# Fitting an antibody Fv to the surface of PezA

The surface that the binder covered on the Moraxella antitoxin PezA was built from helices and the loops connecting them. It offered a mixture of charged, polar and hydrophobic side chains, along with backbone groups available for hydrogen bonding.

Target sequence, possibly a single domain of the protein: MDIAKNLVNLRKEHHLTQEQMAEKLQMSKNGYAKLERGESKLNIEHLQQIANVFNIDIVDLLKQEKDLNVLNLFPN

Starting antibody Fv: VH: QVQLQQPGAELVKPGASVKLSCKASGYNATLNSVNWVKQRPGQGLEWIGNINSQFGEAHYNEKFKNKATLTVDTSSSTAYMQLSSLTSDDSAVYYCANWNGLSFYWGQGTLVTVSA VL: DIVMTQAAPSVPVTPGESVSISCRSSKSLLDSYGTNWLYWFLQRPGQSPQLLIYRASNRASGVPDRFSGSGSGTAFTLRISRVEAEDVGVYYCLQSLDGLWTFGAGTKLELK

Predicted complex (target, then binder):
Amino acid sequence: MDIAKNLVNLRKEHHLTQEQMAEKLQMSKNGYAKLERGESKLNIEHLQQIANVFNIDIVDLLKQEKDLNVLNLFPN
Amino acid sequence: QVQLQQPGAELVKPGASVKLSCKASGYNATLNSVNWVKQRPGQGLEWIGNINSQFGEAHYNEKFKNKATLTVDTSSSTAYMQLSSLTSDDSAVYYCANWNGLSFYWGQGTLVTVSA
Amino acid sequence: DIVMTQAAPSVPVTPGESVSISCRSSKSLLDSYGTNWLYWFLQRPGQSPQLLIYRASNRASGVPDRFSGSGSGTAFTLRISRVEAEDVGVYYCLQSLDGLWTFGAGTKLELK
């Protein structure tokens, strides 16, 4: 849940809507909203896309995550 | 490490307009979201508005919606604020600020002096 | 519109003492995800503001651990332990709920 909450906080701090995030990540709004609710696992491709949107290193995004079980580091 | 570069001072006449710049520089410098803040001499901080560089979408404090216009030029990593119909009440330091969730950057401020 | 109140316009302090600065909002700053959208800044004389605390309780990079933030909802406190001469300046709280900013009027910390 920490990474999902951090995602919400970063989006709001960048003044982006969920629709605008979904557009940047090339996914549906509903698909993006599931990421923010912790209902979908983040894969490495999503993590890199998110880092690019916020202009931060992927490492900095991960430093705020305390529970790595919510991450999917091996894509399907 | 992003640095926000602002001109130090602007001297303008009443009734004129001025366009203030805020240029991001440094390693990986981009302006994803820029906030503008007014501070009159000896007074507190007052938010003017922000602009999102990725969509060009600006949001204003209602007090400033007819005074300030925010734009961004992504090719030069420069945000702009135009102040119109200047009066002595517009004499202040104007800051730009950027917060990416990890690092918070303030420009050094531009002192605008409106004088006949 | 959210009103931010810093009731004390100034706080005198002796070096080495601890102080608390209060900030209240007219509306809860706690969002549905459990985040309090409250920030603390220090503006030293002749300088730009500097971020101290973000999202109520998180210390910004490079800020000494003698600075701490607490509170939730409508009431927030900045605590400064063992005040030093370099801590002189004006402390502002900022709300950013819903992306629109409101600063408090500021609290000036003065050494005696």

All structures and binding outcomes here were computed predictions, not measurements. Binder residues carry the prefix H: (heavy chain) or L: (light chain) and are numbered sequentially along each chain, not by an antibody convention. Residues without a prefix belong to the target. In each round, a substitution was made in the running best and the result was compared with that design.

## Contacts of CDR-H1, CDR-L1 and CDR-H3

Round 1 introduced H:p.Ser33Asn in CDR-H1, and predicted binding was stronger than for the starting design. The serine had made no consistent contact with the target. Asparagine lay against Gln26, in a target loop, and formed a hydrogen bond with Gln49, in a helix. Its amide reaches farther than a serine hydroxyl and can both donate and accept hydrogen bonds, which probably suited these glutamines. This design became the running best.

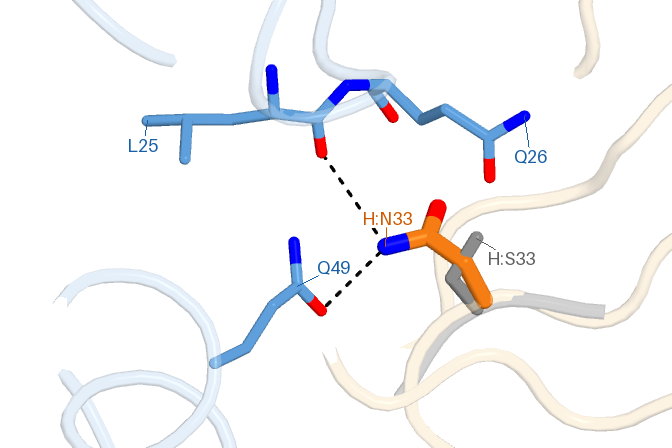
H:p.Ser33Asn beside target Leu25, Gln26 and Gln49, with the old binder laid onto the new pose, the old side chain in gray, the new one in orange and target residues in blue. Each close-up shows one of several predicted models, with close polar atoms joined by dashes; the description keeps to bonds found in a majority of the models.

In round 2, L:p.Asp31Thr in CDR-L1 gave a design that ranked far lower. Neither the aspartate nor the threonine touched the target consistently, so direct contacts did not explain the loss. The aspartate was retained.

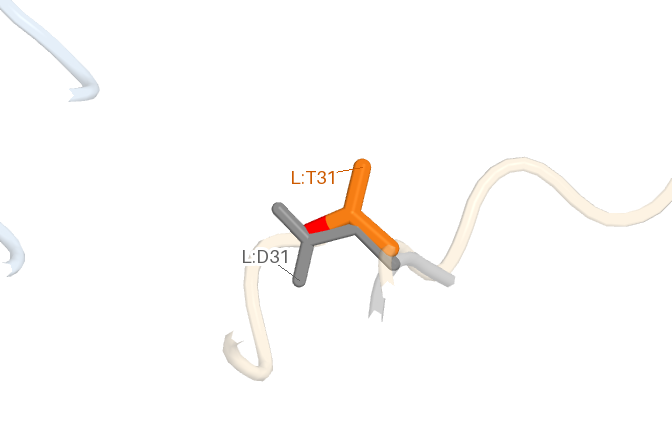
L:p.Asp31Thr, with the old binder laid onto the new pose and no target residue near enough to be drawn.

With H:p.Gly101Pro in CDR-H3, round 3 produced what was expected to be a much weaker binder. The glycine had only grazed Gln49, Asn52 and Val53, and the proline variant could not be placed on the target with confidence. Proline restricts the backbone and lacks an amide hydrogen, so it may have prevented a loop shape that glycine allowed. The substitution was dropped.

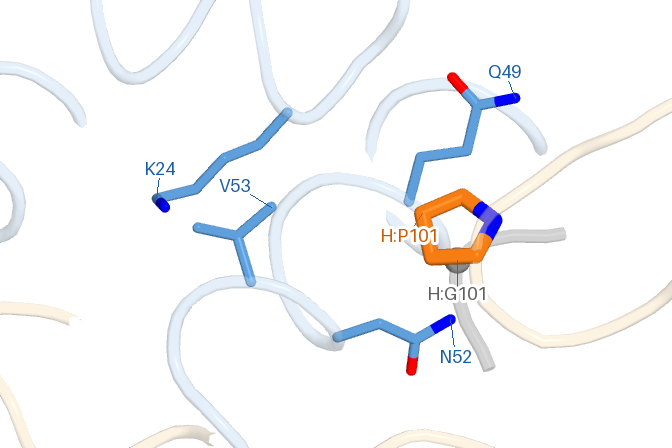
H:p.Gly101Pro with target Lys24, Gln49, Asn52 and Val53.

Round 4 tested H:p.Trp99Leu in the same loop, and predicted binding weakened. Tryptophan had rested against Leu25, Gln26 and Val53. The leucine instead met Glu13 and His14 in a shifted pose, where L:Tyr54 gained a hydrogen bond to the backbone of Leu68. Although also hydrophobic, leucine probably could not cover the original patch as the broad indole ring had. The running best kept its tryptophan.

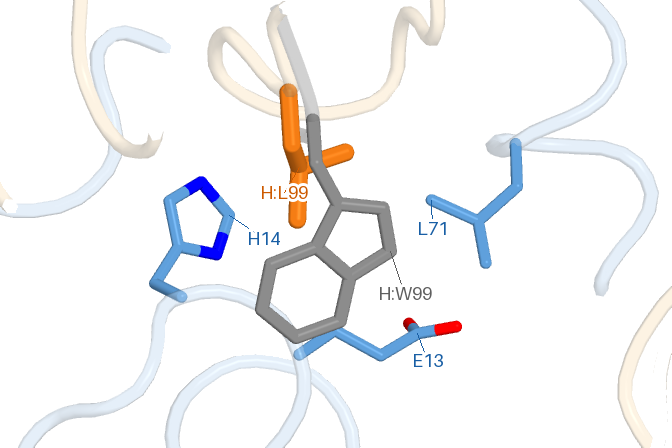
H:p.Trp99Leu with target Glu13, His14 and Leu71, the old binder laid onto the new pose.

Round 5 returned to CDR-L1 with L:p.Asp31Ser, which ranked far lower and was discarded. Serine made no consistent target contact either, but the pose moved and H:Trp99 formed a hydrogen bond with Glu13. Since both threonine and serine removed a carboxylate, the aspartate may have contributed through its charge or by shaping the loop. The contacts could not settle which.

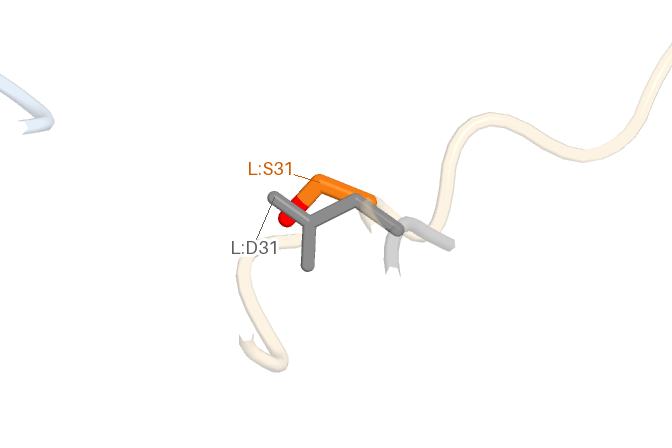
L:p.Asp31Ser, with the old binder laid onto the new pose and no target residue within drawing range.

## Contacts of CDR-H2 and CDR-L2

Predicted binding was much weaker after H:p.Phe55Leu, the CDR-H2 substitution of round 6. Phenylalanine had lain against Gly31 and Leu35 on a target helix, where the absence of a glycine side chain plausibly left room for a flat ring. In the altered pose, leucine contacted Leu16 and Gln20 instead. H:Asn33 gained a hydrogen bond to His15, H:Asn52 gained one to the backbone of His14, and L:Tyr33 settled against Lys12. These contacts evidently did not compensate, and the change was not kept.

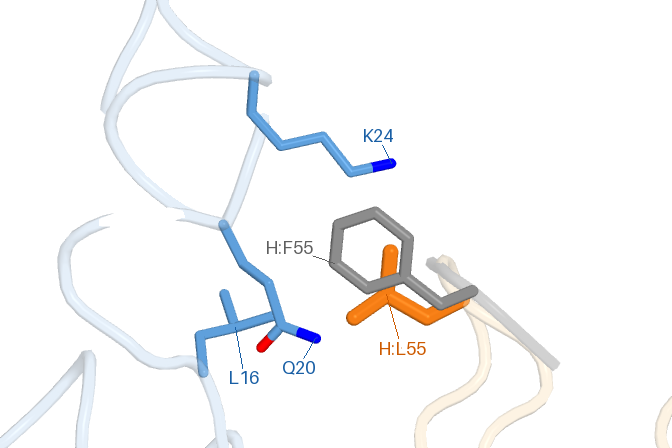
H:p.Phe55Leu with target Leu16, Gln20 and Lys24, the old binder laid onto the new pose.

Round 7 placed H:p.Phe55Ala at the same position, and this design also ranked below the running best. The contacts with Gly31 and Leu35 were again lost, leaving alanine just brushing Gln20. The displaced binder formed hydrogen bonds from H:Asn52 to the His14 backbone, from H:Trp99 to Glu13, and from the L:Gly99 backbone to His15. The two variants suggested that the aromatic ring helped hold the pose, although the contacts did not explain why alanine cost less than leucine. Phenylalanine stayed.

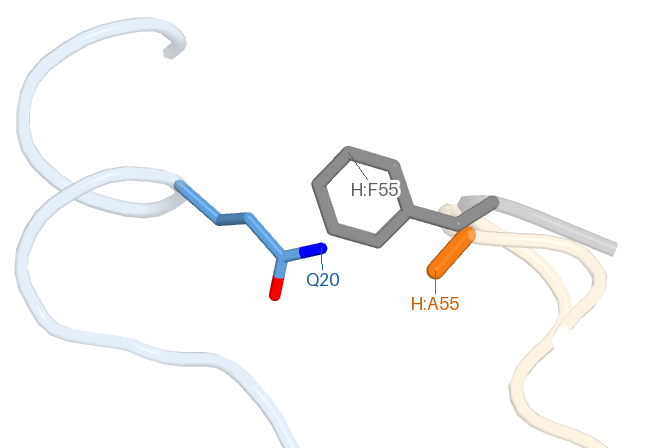
H:p.Phe55Ala with target Gln20, the old binder laid onto the new pose.

In round 8, the design carrying L:p.Arg55Lys in CDR-L2 was expected to be a weaker binder. Arginine had donated a hydrogen bond to the backbone of Asn52 and had both packed against and hydrogen-bonded to Asn55. Lysine gave these up for a salt bridge with Glu13. Positive charge alone therefore seemed insufficient: the flat guanidinium group, with its several donors, probably fitted the asparagines better. The arginine was retained.

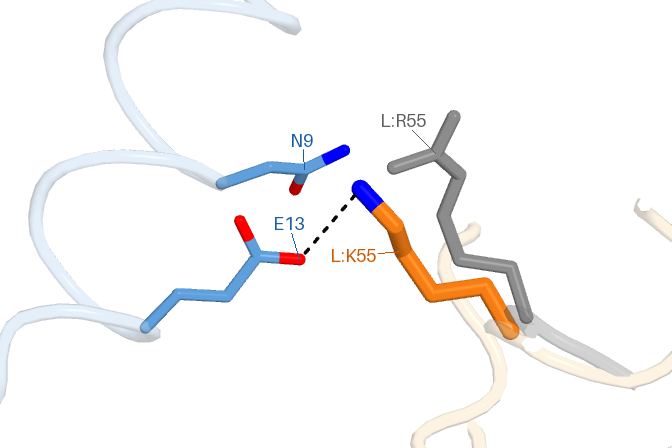
L:p.Arg55Lys with target Asn9 and Glu13, the old binder laid onto the new pose.

## Where CDR-H1 and CDR-H2 met the target

Round 9 made H:p.Asn33His in CDR-H1, and the design ranked lower. The asparagine's contacts with Gln26 and Gln49 disappeared as the pose shifted, and histidine lay against His14 and His15. Elsewhere, H:Asn35 formed a hydrogen bond with His15 and H:Trp99 with Glu13. Taken with round 1, this suggested a narrow size preference, with serine too short and an imidazole ring too bulky or wrongly oriented. Asparagine remained in the running best.

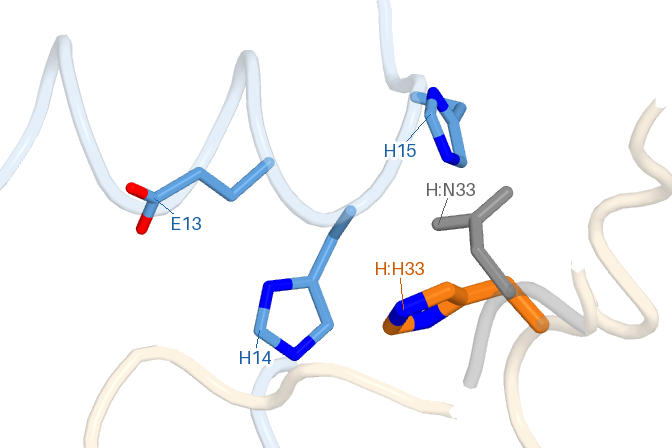
H:p.Asn33His with target Glu13, His14 and His15, the old binder laid onto the new pose.

At the neighboring position, H:p.Asn32Leu strengthened predicted binding in round 10. Asparagine had hydrogen-bonded to the backbone of Glu45 and, through its own backbone, to His46. Leucine replaced these bonds with packing against Glu45, His46 and Gln49, all on one helix. Even polar residues expose carbon surfaces on which a nonpolar side chain can rest.

The pose also adjusted. H:Asn33 gained a hydrogen bond to the Gln26 backbone, H:Glu57 gained one to the Ser28 backbone, and the backbone of H:Trp99 bonded to Gln49. The benefit may thus have come from better seating of the heavy chain as well as from local packing. The new running best carried H:p.Asn32Leu + H:p.Ser33Asn.

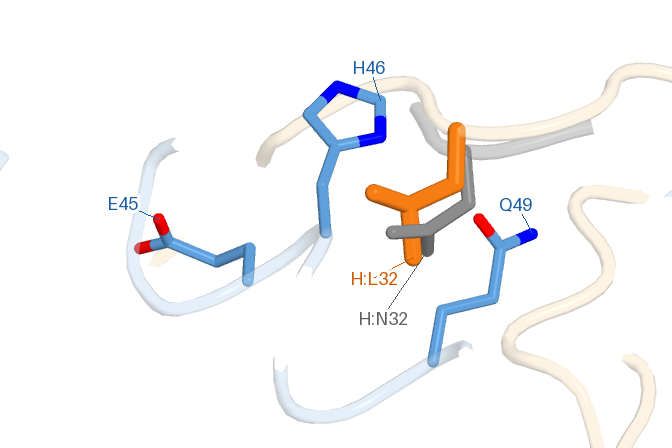
H:p.Asn32Leu with target Glu45, His46 and Gln49.

Round 11 brought H:p.Gln54Leu to CDR-H2, and predicted binding was far weaker. Glutamine had hydrogen-bonded to the backbone of Lys41 while lying against Leu42 and His46. Leucine kept only the His46 contact. Losses extended to the H:Trp99 backbone bond with Gln49, the packing of L:Arg55 on Asn55, and the L:Leu97 backbone bond with Lys24. The amide had probably anchored CDR-H2 to this target loop in a way that a hydrocarbon could not, and the glutamine was kept.

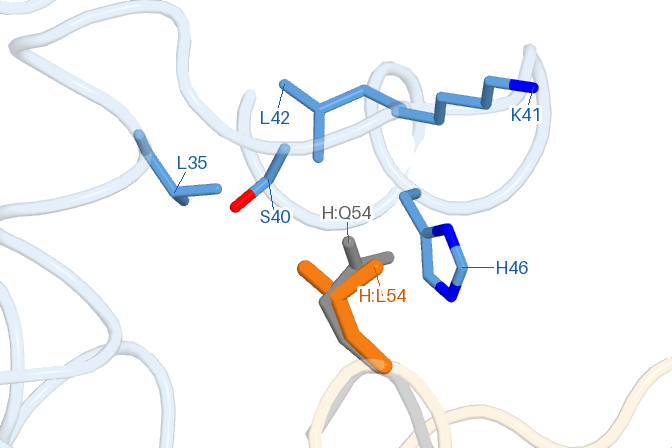
H:p.Gln54Leu with target Leu35, Ser40, Lys41, Leu42 and His46.

The design from round 12, with H:p.Asn52Phe in CDR-H2, ranked lower and was set aside. The binder's asparagine had formed a hydrogen bond to the backbone of Gln26. Phenylalanine contacted His14, Leu16 and Val53 in a different pose altogether. A large ring unable to replace that bond was probably a poor fit for the original polar site.

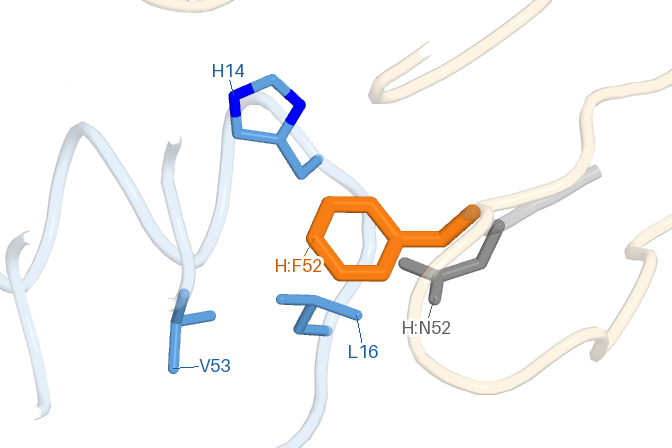
H:p.Asn52Phe with target His14, Leu16 and Val53, the old binder laid onto the new pose.

## CDR-L3 and the neighboring heavy-chain loops

In round 13, L:p.Gly99Arg in CDR-L3 yielded what was expected to be a stronger binder. Glycine had scarcely reached Glu23 and Gln26. Arginine packed against both, formed salt bridges with Glu19 and Glu23, and hydrogen-bonded to the backbone of Met27. Its own backbone also bonded to Glu23, including a link between the two main chains. A long cationic side chain appeared well matched to these glutamates, which sit one helical turn apart.

Elsewhere, L:Asp31 came to rest against Lys24, and L:Ser32 gained a hydrogen bond to the His15 backbone. There were possible costs, since L:Asp98 approached the similarly charged Glu23 and the L:Leu97 backbone lost its bond to Lys24. The arginine was carried forward in the running best.

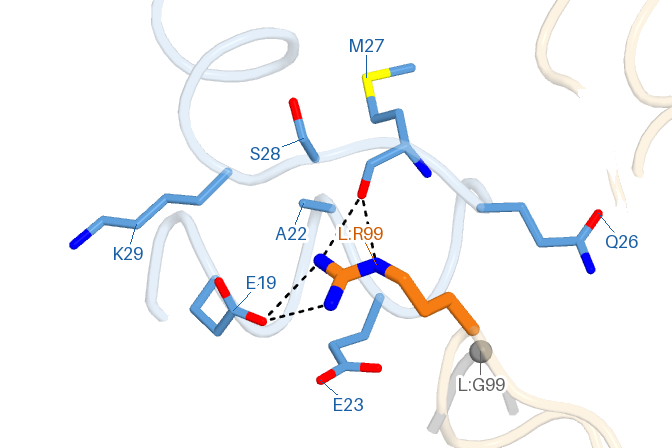
L:p.Gly99Arg with target Glu19, Ala22, Glu23, Gln26, Met27, Ser28 and Lys29.

Round 14 tried H:p.Asn100Tyr in CDR-H3, which ranked far lower. The asparagine had used its backbone to hydrogen-bond with target Asn52, whereas the tyrosine variant had no reliable modeled pose. A backbone contact can depend on the side chain fitting nearby, and the large ring may have crowded the helix or distorted the loop. The substitution was not adopted.

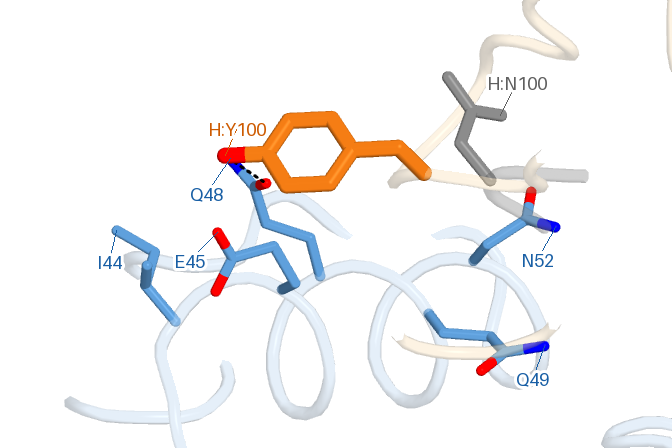
H:p.Asn100Tyr with target Ile44, Glu45, Gln48, Gln49 and Asn52.

For H:p.Asn35Phe in CDR-H1, tested in round 15, predicted binding was weaker. A hydrogen bond to Gln26 gave way to packing against the same residue. The L:Leu97 backbone regained its bond to Lys24, but H:Asn52 lost its bond to the Gln26 backbone, H:Trp99 left Leu25, and L:Asp31 left Lys24. The ring probably disturbed the close polar fit around Gln26, and the running best was unchanged.

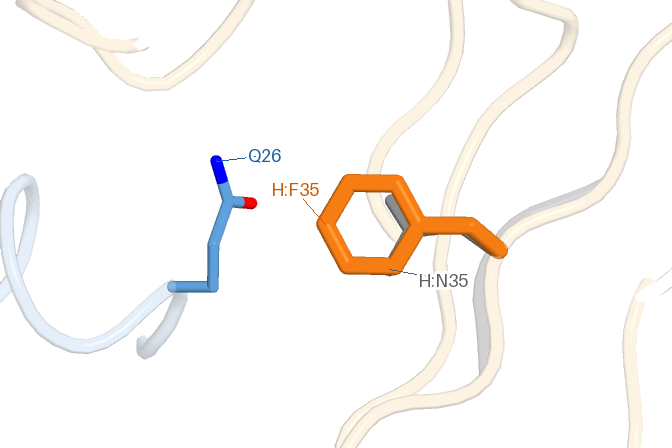
H:p.Asn35Phe with target Gln26.

Round 16 made H:p.Leu102Asn in CDR-H3, giving a design expected to be a much weaker binder. Both side chains lay against target Asn52, so that contact alone did not account for the result. Farther away, L:Ser32 lost its bond to the His15 backbone, and L:Arg99 lost its main-chain bond with Glu23. Leucine may have helped position the light chain through nonpolar packing, and it was retained.

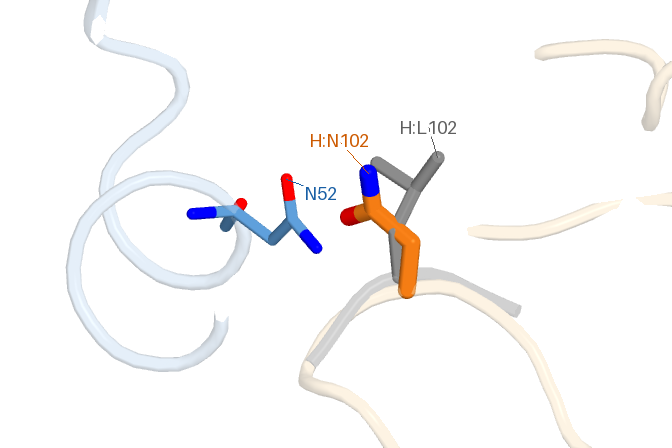
H:p.Leu102Asn with target Asn52.

## The assembled interface

The best design overall came from round 13 and carried H:p.Asn32Leu + H:p.Ser33Asn + L:p.Gly99Arg. It ranked far higher than the starting Fv, and its interface was predicted with confidence.

Final sequence: VH: QVQLQQPGAELVKPGASVKLSCKASGYNATLLNVNWVKQRPGQGLEWIGNINSQFGEAHYNEKFKNKATLTVDTSSSTAYMQLSSLTSDDSAVYYCANWNGLSFYWGQGTLVTVSA VL: DIVMTQAAPSVPVTPGESVSISCRSSKSLLDSYGTNWLYWFLQRPGQSPQLLIYRASNRASGVPDRFSGSGSGTAFTLRISRVEAEDVGVYYCLQSLDRLWTFGAGTKLELK

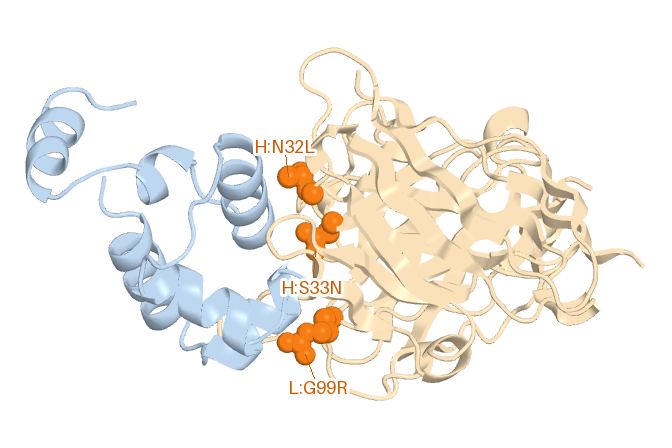
The whole final complex, with the target in pale blue, the binder in pale orange and the side chains that differ from the start as orange spheres.

The predictions favored small amides around Gln26. H:Asn33, H:Asn35 and H:Asn52 all hydrogen-bonded to its side chain or backbone, and the ring-bearing replacement tried at each ranked lower. H:Asn50 and L:Trp101 also contacted Gln26 but were not varied.

Around this polar center, the models preferred leucine at H:32 against Glu45, His46 and Gln49, phenylalanine at H:55 over Gly31 and Leu35, and tryptophan at H:99 across Leu25 and Val53. They also favored glutamine at H:54 for the Lys41 backbone, arginine at L:55 for Asn52 and Asn55, and arginine at L:99 for Glu19 and Glu23. H:Asn100, H:Gly101, H:Leu102 and L:Asp31 were preferred to every replacement tried, possibly because they supported the shapes of their loops.

The predictions argued against shrinking the aromatic side chains at H:55 and H:99, crowding Gln26, adding bulk at H:100 or rigidity at H:101, and removing the carboxylate at L:31. New contacts with Glu13, His14 or His15 accompanied weaker predicted binding whenever they came at the expense of the established pose. The favored binder kept its hydrogen bonds to Gln26 and added packing and complementary charge around them.